# Fitting a helical minibinder to an ABM domain-containing protein

How do you grip a surface that is greasy in one place and charged right beside it? That is the problem posed by our target, an ABM domain-containing protein. Its site sets prolines and leucines, which offer hydrocarbon, next to acidic and basic side chains that need water or a polar partner. All structures and binding effects here are computed estimates that experiments would have to confirm.

The target sequence is: MDHFVAYLDTSEVRSGKLEELKAAMAELAEFVEQNEPRIISYSVWFSEDGSTMSVLHFHPDLASLEFHMKVAGPRFPPVAPLIKMKTIEVFGRPSEDLVAQLREKAQLLGTGTVIVRDVHAGFARFARGRFSVP

Our starting minibinder, 92 residues long, is: SEAERVERIIRIIRARARFRLQQLDAARNDPEALAVMLENLEEYREETQAQLPGLSPSEARIERASLKLADREMEMIRMQLEIHEEEEEEEQ

Backbone model:
Amino acid sequence: MDHFVAYLDTSEVRSGKLEELKAAMAELAEFVEQNEPRIISYSVWFSEDGSTMSVLHFHPDLASLEFHMKVAGPRFPPVAPLIKMKTIEVFGRPSEDLVAQLREKAQLLGTGTVIVRDVHAGFARFARGRFSVP
Amino acid sequence: SEAERVERIIRIIRARARFRLQQLDAARNDPEALAVMLENLEEYREETQAQLPGLSPSEARIERASLKLADREMEMIRMQLEIHEEEEEEEQ
């Protein structure tokens, strides 16, 4: 079954770094929007108390996620002092090479944990409007 | 076969070394990022070494290849951090 790919990383926010992290992630999200024409969605979320950050992507296929790793990769290390990444979850069937890339990201930014989840059932109807955060 | 799977994964790990070094190079002028990345890799190494005795021979081979690459990365990070310390001392 051909399907979209979802990606979710979850990180702890380092003490005292929340506002700096929010600014850095806003810049990264803008970079992604401007430079990754095939990505469906890229969004950054914080827990109510600000202690946890999640970054959620939707891609039409694995090639879009591979492109993200290539073009956004140099922007990952500056985030390292702001977070401790706990997991990367991929909803799809990534190649062994892509899994290796994701483990490298998770090792440099945190714990090195990558979880792959395969499709069982479902559908998606992606929004046609632009999501904006005031 | 299992042996073919292990060899394929190790080949991928080794082929990825260049790209991992590019990630480290992107941070070369950011000693705070380098220090955190070093800490994360040291934790990865310690946890993985502790797990090795409980792994199958196949998985241990894979993890040892990954650890060898991490050791190279940590050495490069330490060298970069030493350069930053020397530059700071010269500026004083």

The binder's first helix runs from the target's Glu96 and Glu104 toward Gly73 and Pro74. Its second covers the target's Pro77, Pro81, Lys84 and Leu108. Every swap is made in the binder, and each candidate is compared with its parent, the best design so far.

## Gln23Arg and Glu43Phe

We begin with Gln23Arg and Glu43Phe. In the first helix, Gln23 hydrogen-bonds to the backbone of target Gly73 and touches Leu108. In the second, Glu43 forms a salt bridge with target Lys84.

Predicted binding is much weaker. Arg23 keeps Leu108 and pairs with target Glu104, but gives up Gly73, while Phe43 finds no lasting partner. Either lost polar contact could be responsible.

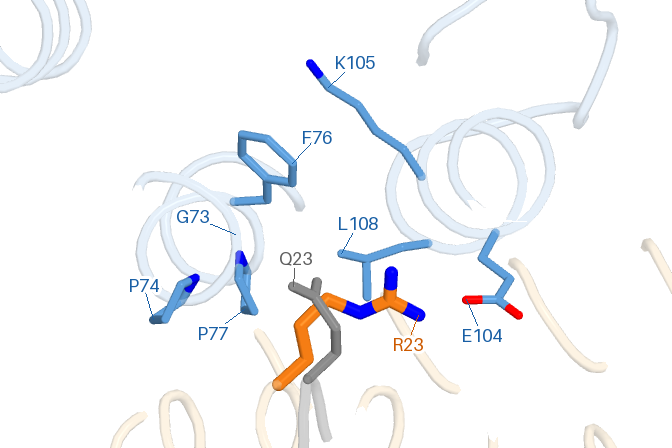
Gln23Arg near target Gly73, Glu104 and Leu108, with the old side chain gray, the new one orange and target residues blue. Each close-up shows one of several predicted models, with close polar atoms joined by dashes; a bond that most other predictions lack is treated as absent in the text.

## Gln23Trp and Ala33Met

Gln23Trp again replaces the glutamine beside target Gly73. With it comes Ala33Met, where the second helix meets target Pro81.

This candidate scores below the parent. Trp23 spreads across target Gly73, Phe76, Pro77, Lys105 and Leu108, and Met33 reaches Pro77, Pro78 and Pro81. But binder Met37 loses target Pro77, so the added bulk may be displacing existing packing.

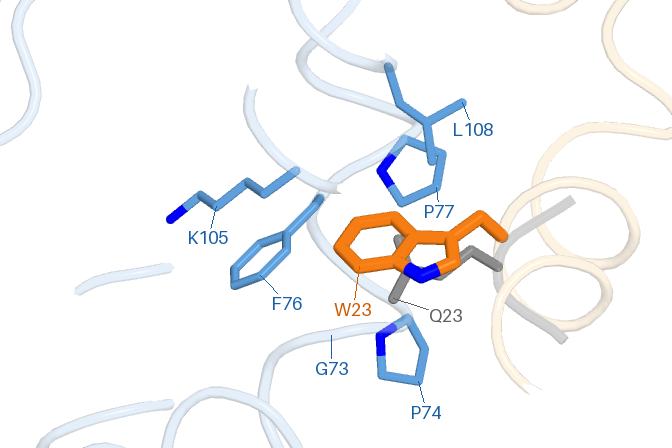
Gln23Trp among target Gly73, Phe76, Pro77, Lys105 and Leu108.

## Ala26Gly

Ala26Gly removes a first-helix methyl group that rests on target Pro74.

Predicted binding is essentially unchanged. Gly26 makes no stable contact, and binder Gln23 lets go of target Gly73 and Leu108. Apparently the methyl contributes little overall. We keep the parent.

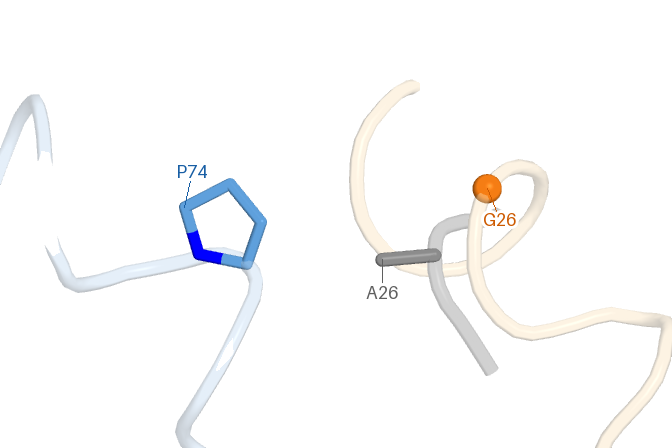
Ala26Gly beside target Pro74.

## Gln23Tyr and Asn40Ala

Now Gln23Tyr, at the Gly73 contact, accompanies Asn40Ala. From the second helix, Asn40 hydrogen-bonds to target Lys84 and the Leu108 backbone, and lies against Leu108 and Gly110.

The calculation strongly disfavors the pair. Tyr23 touches a broad patch including target Phe76, Pro77 and Leu108, but Ala40 retains only Gly110. A methyl cannot replace an amide's hydrogen bonds, which is a plausible cause. The ring may also crowd the site, since binder Met37 again loses Pro77.

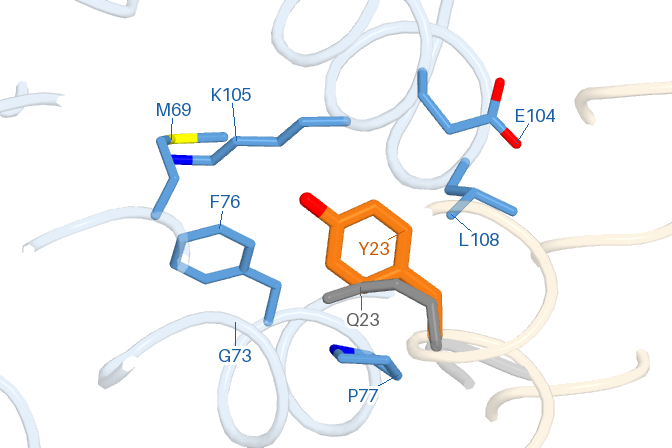
Gln23Tyr amid target Gly73, Phe76, Pro77, Glu104, Lys105 and Leu108.

## Val36Ser and Leu41Met

Val36Ser and Leu41Met both alter the second helix. Val36 sits against target Ala80 and Pro81, and Leu41 against Leu108.

The candidate is predicted to bind more weakly. Ser36 keeps both neighbors, though with less hydrocarbon to offer. Met41 has no settled contact, and binder Gln23 and Asn40 also stop nestling against Leu108. Poorer coverage of that target leucine may be the cost.

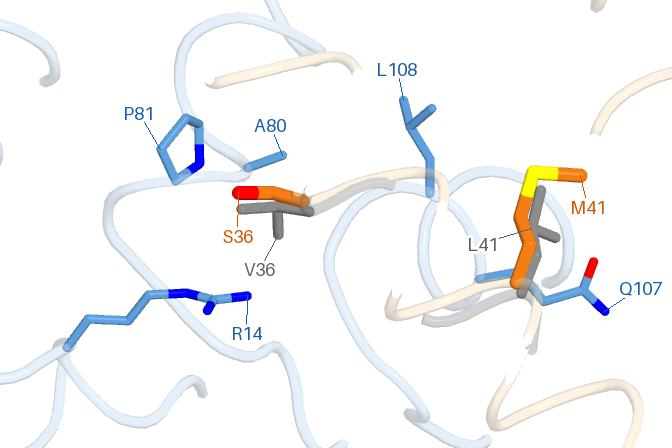
Val36Ser and Leu41Met with target Ala80, Pro81, Gln107 and Leu108.

## Gln23Ile and Ser66Arg

Gln23Ile exchanges the amide that bonds to target Gly73 for branched hydrocarbon. Ser66Arg changes a third-helix residue that only grazes target Gln107.

Predicted binding is stronger, and this becomes our parent. Ile23 fits against target Gly73, Pro77 and Leu108, while binder Phe19 picks up target Met69, Phe76 and Gln101. Arg66 lies against target Arg103 despite their like charges. A compact nonpolar group may suit the patch around position 23, although this pair alone cannot assign credit.

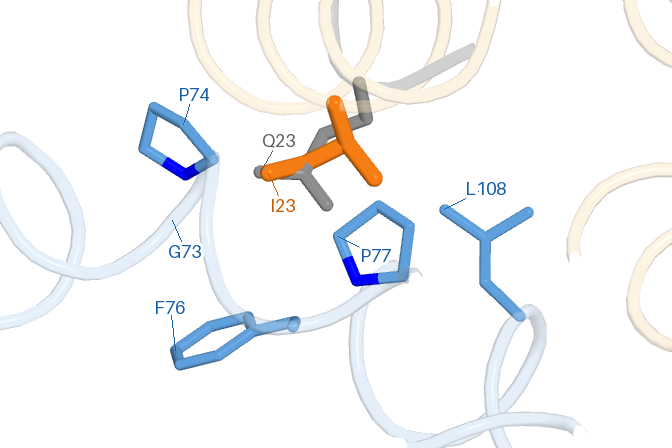
Gln23Ile facing target Gly73, Pro77 and Leu108.

## Arg66Ser and Ala70Thr

Arg66Ser takes away the arginine beside target Arg103. Ala70Thr changes a third-helix neighbor with no regular target contact.

The candidate scores about level with the parent, which stays. Neither new residue holds on to the target. Unless Thr70 masks a loss, Arg66 is dispensable, pointing to Ile23 as the source of the previous gain.

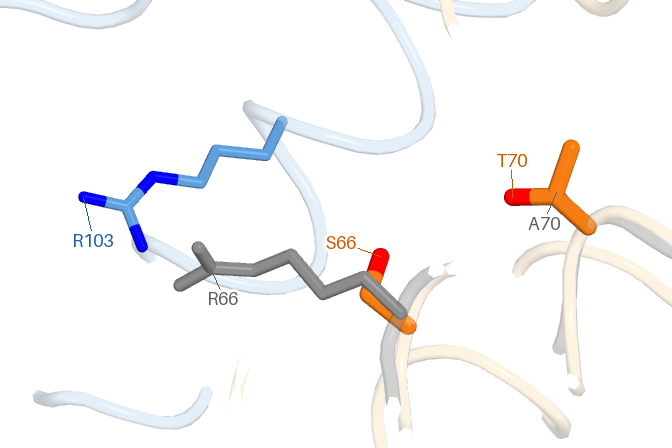
Arg66Ser and Ala70Thr with target Arg103.

## Glu32Ile

Glu32Ile makes a second-helix residue nonpolar. In this parent, the glutamate touches target Pro81.

The calculation has no real preference. Ile32 touches the same proline, suggesting that the glutamate's carbon chain already does the job. Glu32 remains.

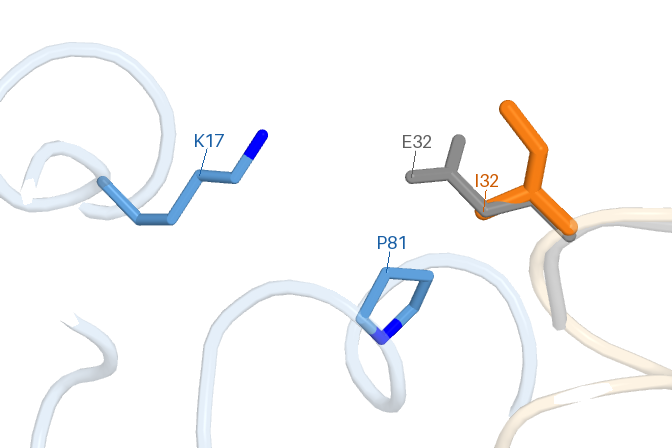
Glu32Ile near target Lys17 and Pro81.

## Phe19Ile and Asn40Phe

Phe19Ile shrinks a first-helix residue touching target Met69, Phe76, Gln101, Glu104 and Lys105. Asn40Phe replaces the amide bonded to target Lys84 and the Leu108 backbone.

Together they are predicted to impair binding severely. Ile19 loses Phe76 and Lys105. Phe40 leans on target Lys84, Leu109 and Gly110 but cannot make the hydrogen bonds. Both replacements of Asn40 thus accompany large losses, which implicates the amide, though each comes with a second swap.

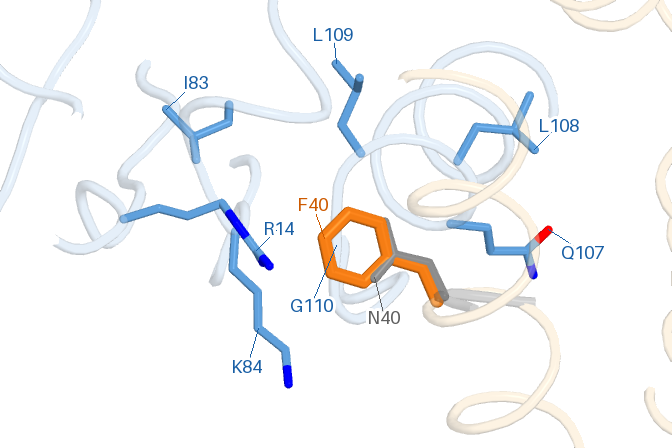
Asn40Phe beside target Lys84, Leu108, Leu109 and Gly110.

## Ala27His

Ala27His puts a polar ring in the first helix, where a methyl meets target Pro77.

This single swap scores far below the parent. His27 touches target Pro77 and Pro78, while binder Phe19 loses target Met69 and Phe76, and binder Arg8 loses its packing against Glu96. The ring probably needs more room than the prolines allow, disturbing the whole helix.

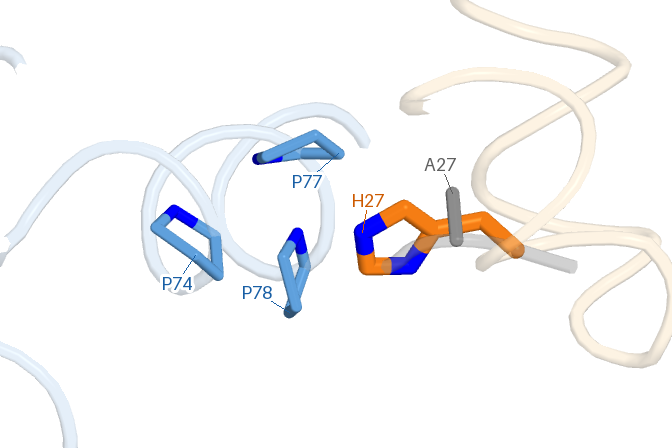
Ala27His near target Pro74, Pro77 and Pro78.

## Arg20Val

Arg20Val shortens a first-helix side chain that, in this parent, lies along target Glu104 without forming a salt bridge.

The swap is predicted to improve binding, so we carry it forward. Val20 still touches Glu104. Binder Ala33 gains target Pro81, and a backbone hydrogen bond appears between binder Asn40 and target Gln107. Perhaps valine provides the useful contact without the cost of confining a long, charged chain.

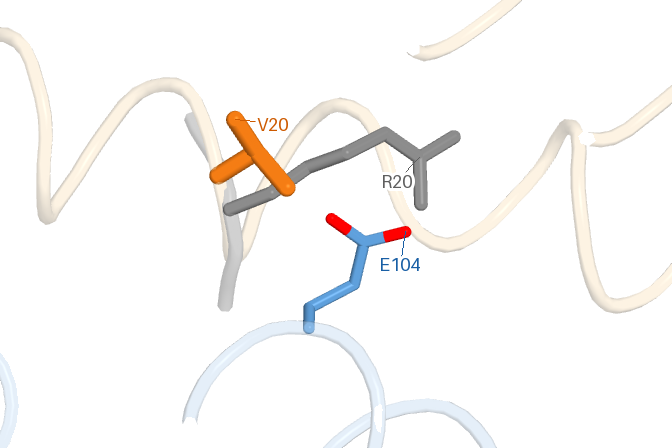
Arg20Val next to target Glu104.

## Ala26Thr and Val36Thr

Ala26Thr and Val36Thr place a threonine on each of the first two helices. Ala26 touches target Pro74, and Val36 touches Ala80 and Pro81.

The calculation favors this candidate, making it the new parent. Both threonines keep those partners. Binder Ile23 now reaches target Pro74 and binder Leu24 reaches Leu108, although Phe19 loses target Met69 and Gln101. No new hydrogen bond to the target appears, so a subtle change in fit seems likely. We cannot say which threonine matters.

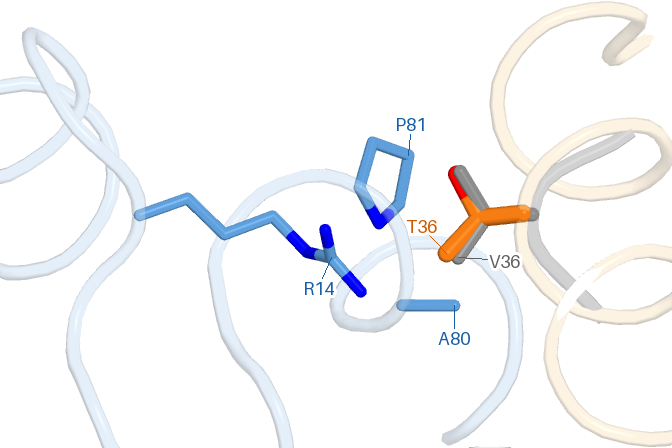
Val36Thr with target Arg14, Ala80 and Pro81.

## Ala70Ile

Ala70Ile enlarges a third-helix residue that stands clear of the target.

Predicted binding hardly moves, and the parent stays. Ile70 just brushes target Gln107, probably too lightly to bury much surface.

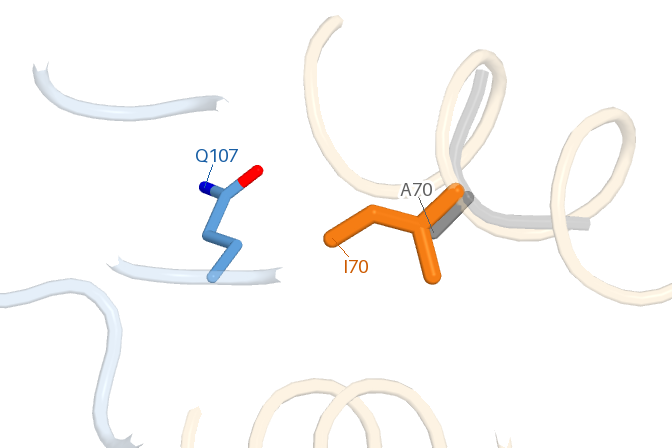
Ala70Ile near target Gln107.

## Arg16His

Arg16His changes a first-helix arginine that touches target Gln101 and forms a salt bridge with Glu104.

The candidate is predicted to bind more weakly. His16 hydrogen-bonds to both the side chain and backbone of target Asp97, and touches Ala100 and Gln101. However, the Glu104 bridge disappears, and binder Ile12 loses Asp97. Arginine's reach and charge seem better suited to this acidic stretch.

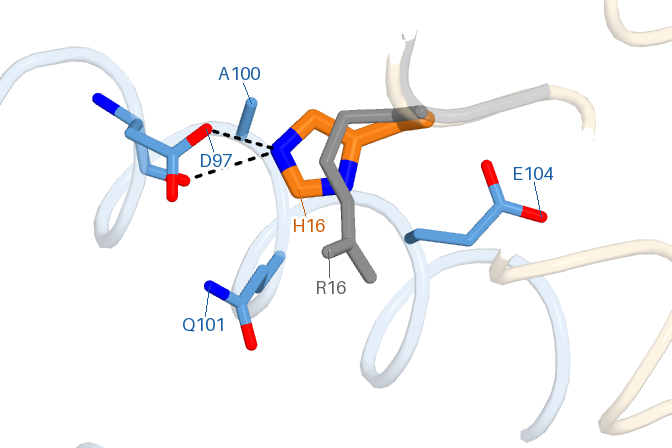
Arg16His among target Asp97, Ala100, Gln101 and Glu104.

## Glu47Arg

Glu47Arg reverses the charge of a second-helix residue with no consistent target partner.

It scores about the same as the parent and is not kept. Arg47 hydrogen-bonds to the backbone of target Thr111, but a bond at the rim may merely replace one to water.

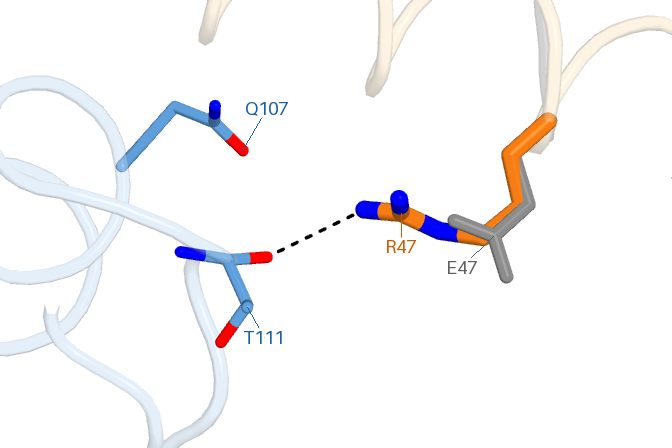
Glu47Arg with target Gln107 and Thr111.

## Arg66Glu

Arg66Glu puts a negative charge where the binder's arginine lies against target Arg103.

Predicted binding is weaker. Glu66 does form a salt bridge with Arg103, yet binder Ile23 loses target Pro74 and binder Leu24 loses Leu108. That packing may be worth more than the ion pair, although the contacts do not explain why it shifts.

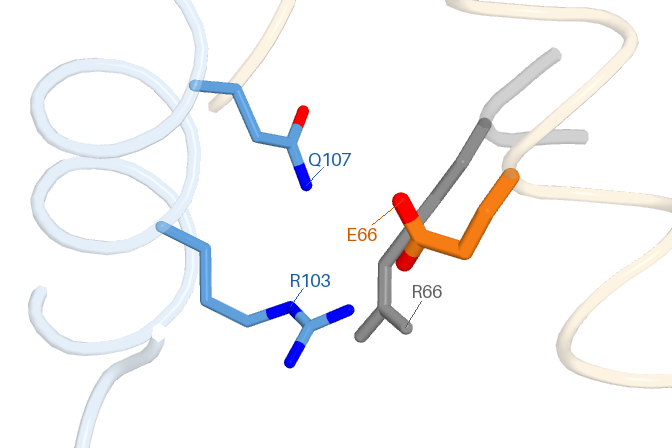
Arg66Glu near target Arg103 and Gln107.

## Glu47Arg and Ala70Ile

Here Glu47Arg and Ala70Ile are combined, replacing two residues that make no sustained target contact.

The calculation again finds little difference from the parent. Arg47 bonds to the backbone of target Thr111 and Ile70 skims Gln107, just as they do separately. These peripheral contacts seem to add little even together.

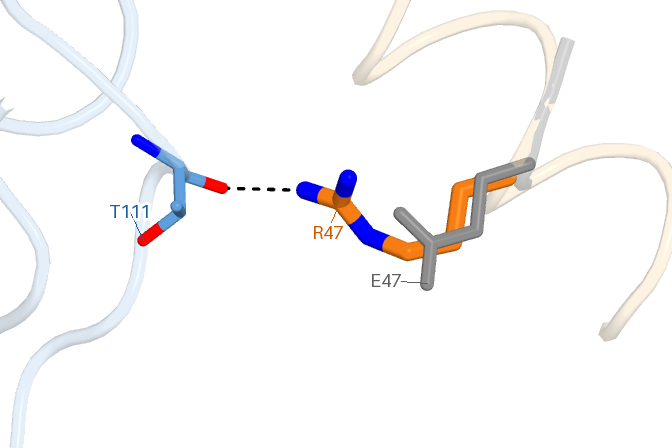
Glu47Arg beside target Thr111.

## What this target asks of a binder

The best design is the parent that gained the two threonines. It carries Arg20Val, Gln23Ile, Ala26Thr, Val36Thr and Ser66Arg. It is predicted to bind far more tightly than the starting design, and its interface is modelled with confidence.

Its sequence is: SEAERVERIIRIIRARARFVLQILDTARNDPEALATMLENLEEYREETQAQLPGLSPSEARIERARLKLADREMEMIRMQLEIHEEEEEEEQ

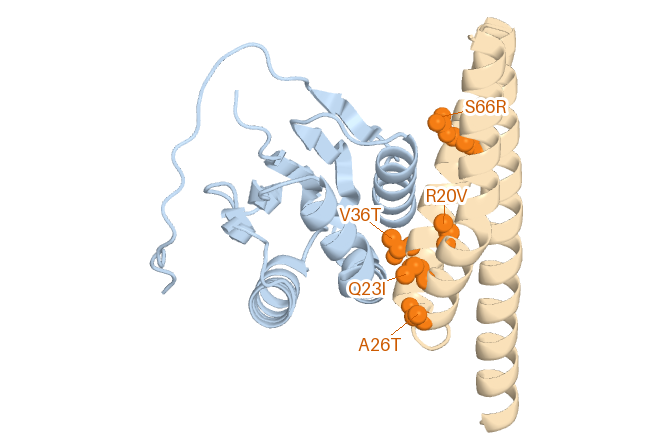
The final complex, with the target pale blue, the binder pale orange and side chains that differ from the start as orange spheres.

The predictions favor compact side chains over the target's prolines. Binder Ile23 covers Gly73, Pro74 and Pro77, and position 27 is best left as small as alanine. Threonines at 26 and 36 are favored as a pair. Binder Leu24, Met37 and Leu41 supply hydrocarbon around target Leu108, and valine is preferred to arginine at 20.

Around that center, the predictions favor retaining specific polar partners. Binder Arg16 pairs with target Glu104. Asn40 bonds to target Lys84 and the Leu108 backbone, and Glu43 also pairs with Lys84, though these two are only ever changed alongside other swaps. Binder Arg8 holds target Glu96 in the model, but its importance is untested.

The swaps at 32, 47 and 70 bring no predicted gain. The calculation disfavors histidine at 16 or 27 and glutamate at 66, along with every candidate that puts arginine or an aromatic ring at 23 or removes Asn40. Above all, avoid buying a new contact at the expense of the packing and polar bonds already in place.